User: The target is DNA primase, or possibly one domain of it, with this sequence: MRWSPWRNWSVAAIRYRRLDGGKPKYMTMPGDKPRLYNTAAMTRYSRDMAITEGEIDAITAELCGIPTVGVPGAQMWKPHFRELFLGYRNVNILADGDDAGMEFAKSVAKTLPNARIIPMPDGEDVNSLVTSQGKAALLERI

The starting minibinder has 94 residues: SEEEEEDAELLRDPEYAPFLFFSYAERLRDAPPAALLAAYERLVRLLRRVIEEEAESEEEVDRRWDEHMRVSRERLEGTPYEELVRRAFEAVEQ

Where does it sit on the target?

Expert: The site centres on the target's helix from P79 to F85 and the following loop, and extends to L36, T39, M42 and T43. The binder covers it with helices 1 and 2. Every structure and verdict on binding here is computed from a model of the interface, not measured.

User: Is binding tighter or looser after R75Y?

Expert: Much looser, by prediction. R75, in binder helix 4, has no steady contact with the target, yet the tyrosine mutant cannot be placed reliably. The contacts do not explain the loss.

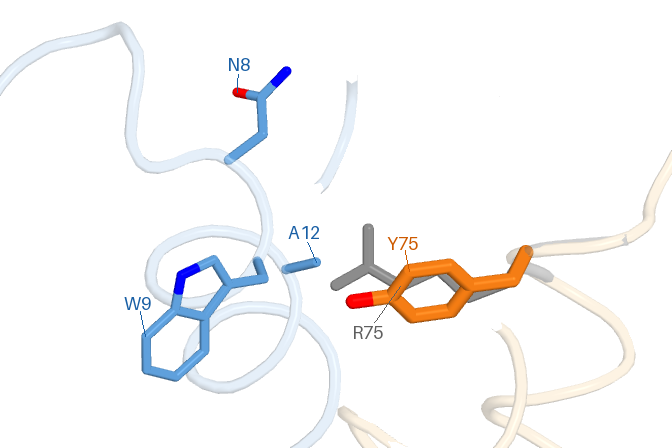
R75Y laid onto the earlier pose near target N8, W9 and A12, with the old side chain gray, the new one orange and target residues blue. Dashes in these pictures mark polar contacts in a single prediction; the description keeps to bonds found in a majority of the models.

User: Is the R75L mutant a better binder than the parent sequence?

Expert: No, it is predicted to be far poorer, again with no dependable pose. Since both replacements remove a charge, the arginine may support the binder's own structure, but that is an inference.

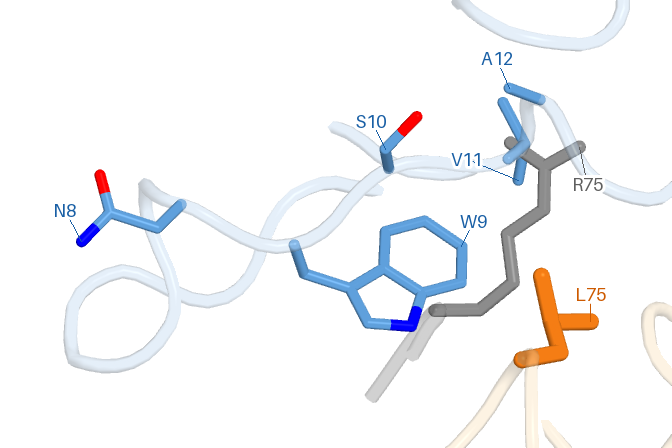
R75L, with target residues N8 through A12.

User: Could E6R cost the binder some of its grip?

Expert: No, the predicted grip tightens greatly. In helix 1, E6 forms a salt bridge with target R82 but lies near the negative E83. Arginine rests against the same target residues, H80, R82 and E83, and reverses the pairing: it bridges to E83 and lies near the positive R82. The pose shifts too. Pairing with E83 probably matters more because the binder's E3 and D7 also put negative charge beside it. E6R joins the parent sequence.

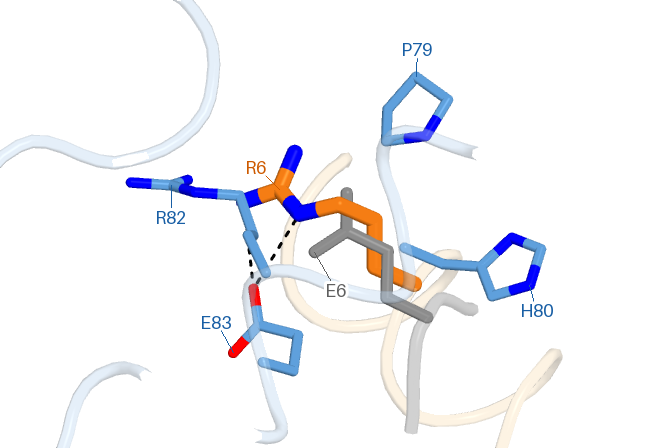
E6R, with target P79, H80, R82 and E83.

User: Does binding go down after D7L?

Expert: No, it is predicted to go up. D7 in helix 1 holds its charge close to target E83, whereas leucine lies against that side chain in an adjusted pose. Exchanging repulsion for packing plausibly explains the gain. The parent sequence now carries E6R/D7L.

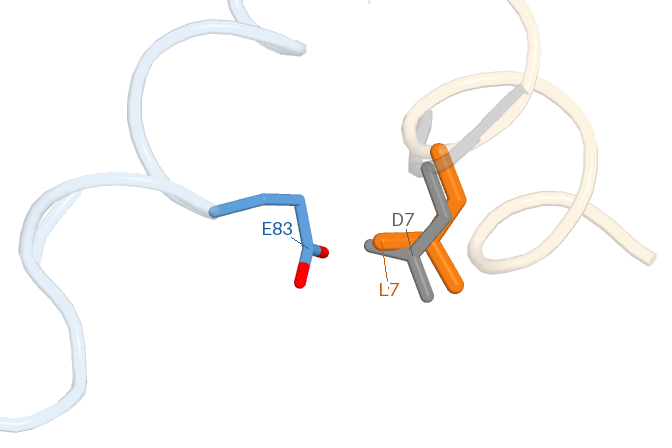
D7L beside target E83, with the old binder laid onto the new pose.

User: Tighter or looser with R6A?

Expert: Looser, in the model. The binder shifts, and alanine reaches only target H80, giving up the packing against R82 and E83 and the salt bridge to E83. It seems too short to serve here, and it has no charge to offer.

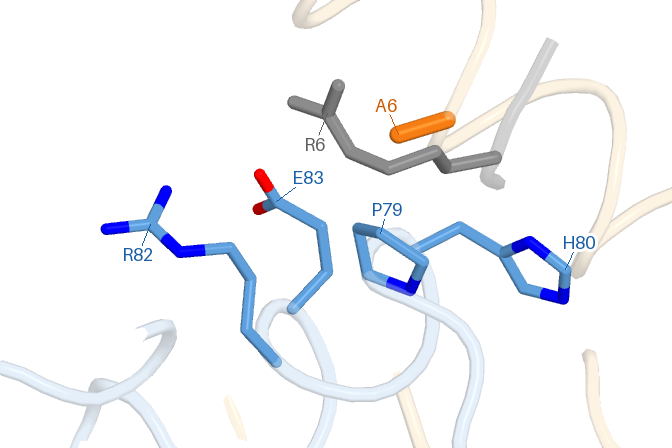
R6A, with target P79, H80, R82 and E83.

User: Does R27E make a better binder than the parent sequence?

Expert: No, a far poorer one is predicted. R27 in helix 2 forms a salt bridge with target E83, hydrogen-bonds to its backbone and touches L86 and G87. With glutamate, no reliable pose emerges. A likely reason is that it cannot donate that hydrogen bond and would repel E83.

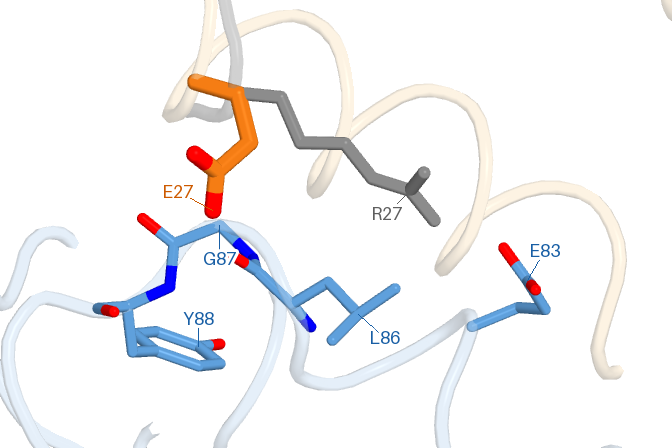
R27E laid onto the earlier pose, with target E83, L86, G87 and Y88.

User: Could E82A loosen the binder's hold?

Expert: No, the modelled hold stays about as before. Although the pose moves, neither glutamate nor alanine at this helix 5 position makes lasting contact with the target. The parent sequence keeps E82.

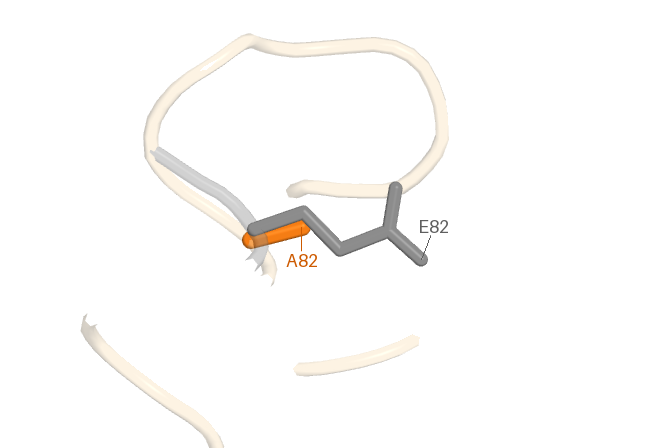
E82A, with the old binder laid onto the new pose and no target residue close enough to draw.

User: Does binding drop with R73H?

Expert: No, it is predicted to stay level. The binder settles a different way, but in this comparison neither side chain at this helix 4 position steadily touches the target. The substitution is not kept.

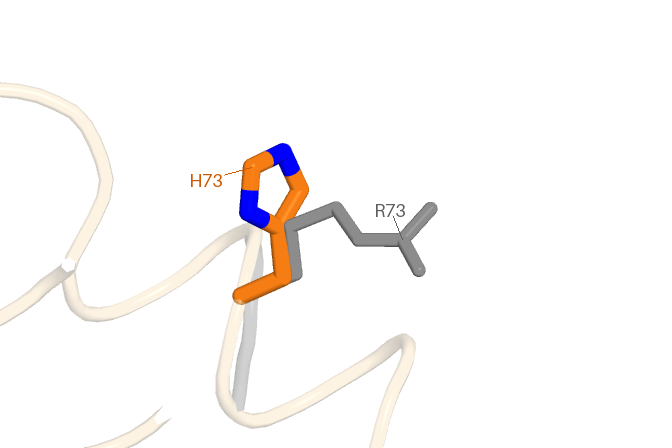
R73H, with the old binder laid onto the new pose and no target residue in drawing range.

User: Is R6E tighter or looser?

Expert: Looser, by prediction. In a shifted pose, the restored glutamate touches target H80 and regains its salt bridge to R82, but again puts negative charge near E83. Together with R6A, this suggests that position 6 does best by pairing with E83, even once the binder's D7 is gone.

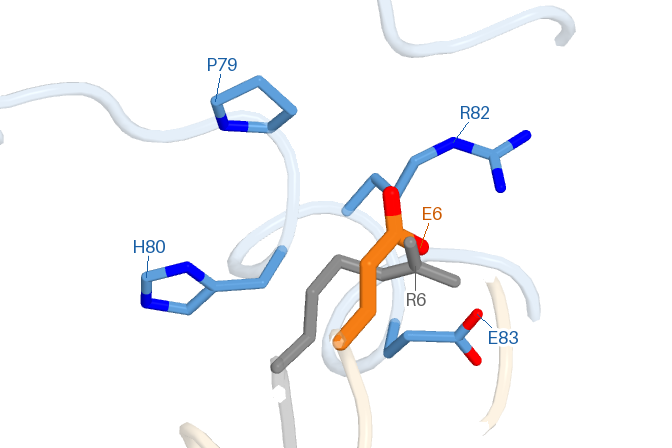
R6E, with target P79, H80, R82 and E83.

User: Is the S23Y mutant an improvement on the parent sequence?

Expert: No, its predicted binding is much poorer. S23 in helix 2 hydrogen-bonds to the backbone of target E83 and nestles against L84. The mutant has no trustworthy placement, probably because a large ring cannot fit where serine comes so close to the target's main chain.

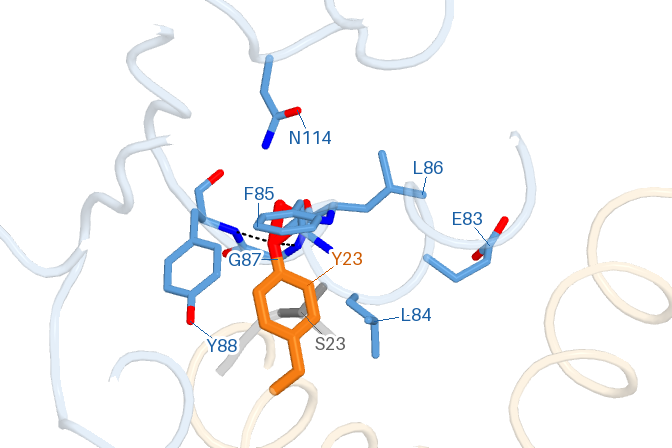
S23Y, with target E83 through Y88 and N114.

User: Might S72W cost some grip?

Expert: Yes, the computed grip loosens. The pose changes, but neither serine nor tryptophan at this helix 4 position keeps contact with the target, so the contacts leave the loss unexplained.

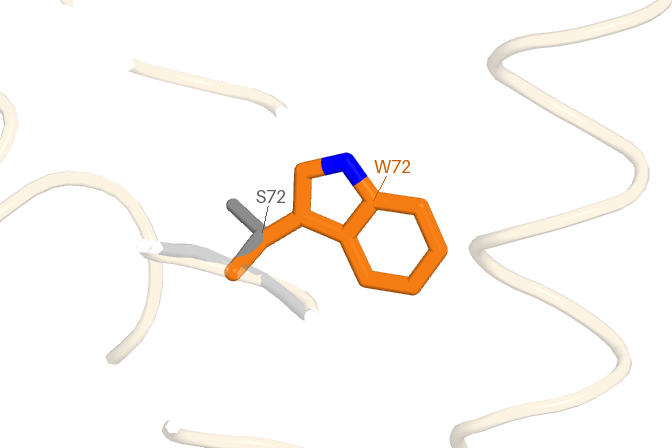
S72W, with the old binder laid onto the new pose and no target residue near enough to show.

User: Does binding fall after R27K?

Expert: Yes, it is predicted to fall. Lysine keeps the positive charge but touches only target G87, losing L86 and both the salt bridge and the hydrogen bond to E83. As the binder moves, its S23 trades the backbone of target E83 for those of L84 and G87, and its R12 meets target Y26. The loss is milder than with glutamate, which suggests that charge helps but that arginine's broad hydrogen-bonding tip matters too.

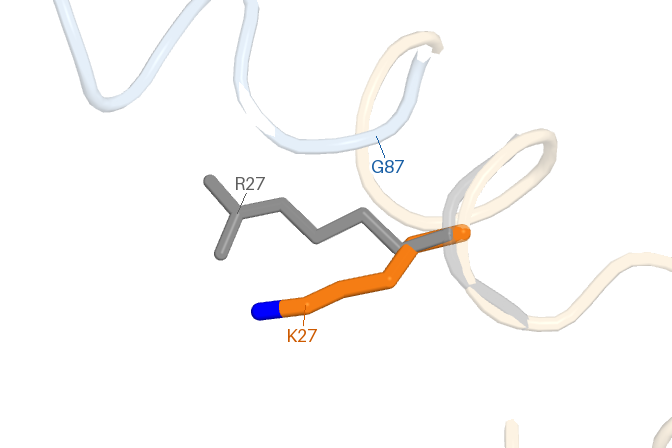
R27K beside target G87, with the old binder laid onto the new pose.

User: Tighter or looser after R48W?

Expert: Neither, really, in the model. Position 48 in helix 3 has no stable target contact with either side chain. The shifted pose adds a hydrogen bond from binder Y16 to the backbone of target P34, with no clear benefit, and R48 stays.

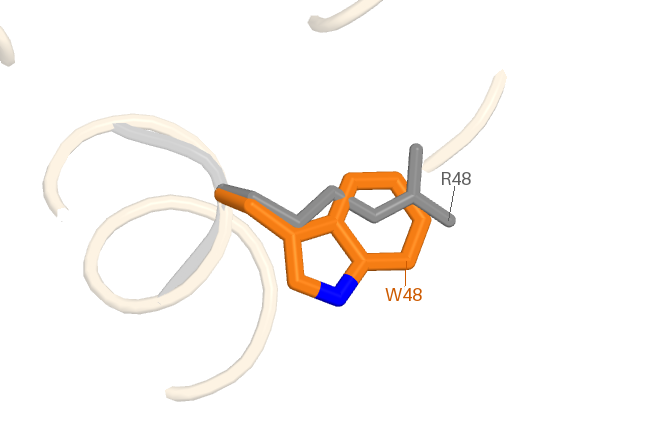
R48W, with the old binder laid onto the new pose and no target residue close enough to draw.

User: Does the E56Q mutant bind better than the parent sequence?

Expert: No, they are predicted to be on par. E56, in a binder loop, forms salt bridges with target K23 and K25. Glutamine loses them, while a change of pose brings binder R29 against target R47. Those bridges may be worth little, as is common for exposed ones, or the new contact may compensate. The parent sequence is unchanged.

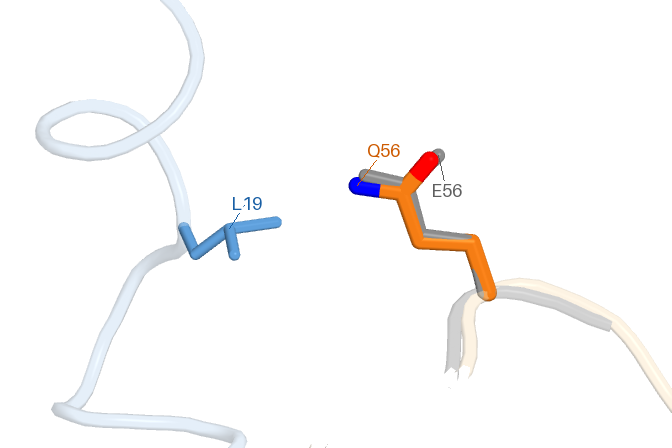
E56Q near target L19, with the old binder laid onto the new pose.

User: Could E26R weaken the grip?

Expert: No, the modelled grip tightens. E26 in helix 2 only rests against target G87. Arginine keeps that contact, packs against and hydrogen-bonds to Y88, and bonds to the backbones of M42 and L84. It probably helps because it can donate hydrogen bonds to backbone carbonyls, which glutamate cannot.

The pose also shifts. Binder Y16 gains a bond to the backbone of target P34, and binder R27 leaves G87. One pair of like charges separates, binder R29 and target R47, while another forms, binder R70 and target R17. E26R is carried forward.

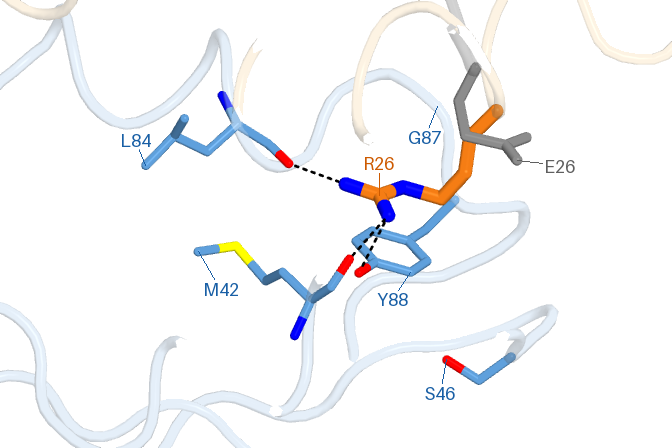
E26R, with target M42, S46, L84, G87 and Y88.

User: Does binding go down with D13E?

Expert: No, it is expected to stay level. Either acid at this binder loop position forms a salt bridge with target K33, so the extra length seems unimportant. Binder R70 is no longer close to target R17, without evident gain. D13 stays.

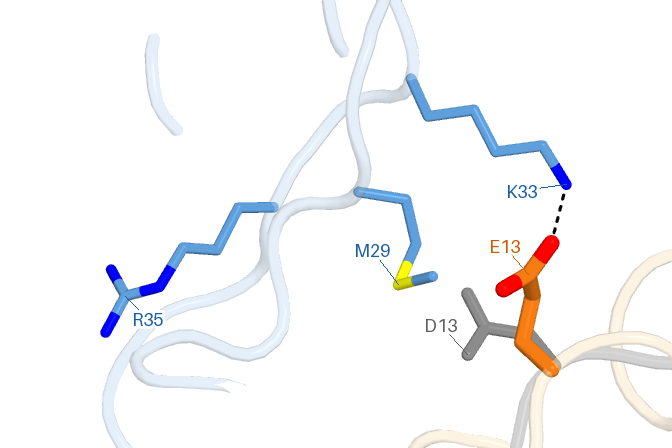
D13E, with target M29, K33 and R35.

User: Which design ranks highest overall?

Expert: E6R/D7L/E26R, which has a confidently modelled interface and is predicted to bind far better than the start. Its sequence is: SEEEERLAELLRDPEYAPFLFFSYARRLRDAPPAALLAAYERLVRLLRRVIEEEAESEEEVDRRWDEHMRVSRERLEGTPYEELVRRAFEAVEQ

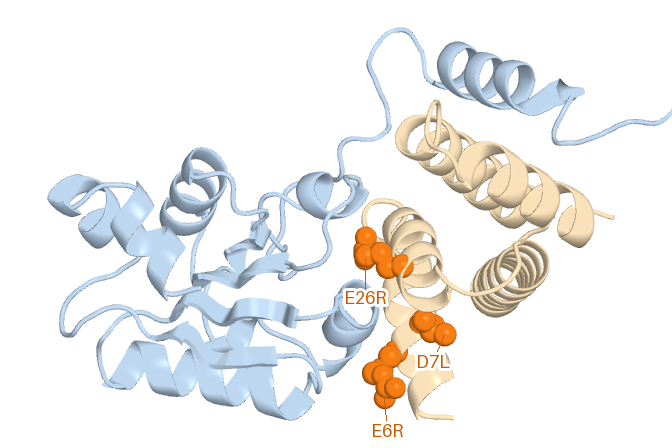
The whole final complex, with the target pale blue, the binder pale orange and the side chains of E6R/D7L/E26R as orange spheres.

User: What does this target want from a binder?

Expert: The predictions favor an interface built around target E83, with arginines at binder positions 6 and 27 to pair with it and leucine at 7 to pack against it. They also favor arginine at 26, reaching the target's backbone and Y88, and a small hydrogen-bonding serine at 23. Around these, binder L10, Y16, F19, L20 and F22 supply mostly nonpolar packing, though no mutant tests them, and either acid at 13 suits target K33.

The predictions argue against acids at 6, 7, 26 or 27, alanine at 6, lysine at 27 and a bulky ring at 23. They also disfavor tryptophan at 72 and tyrosine or leucine at 75, so a position without steady target contact is not necessarily free to change.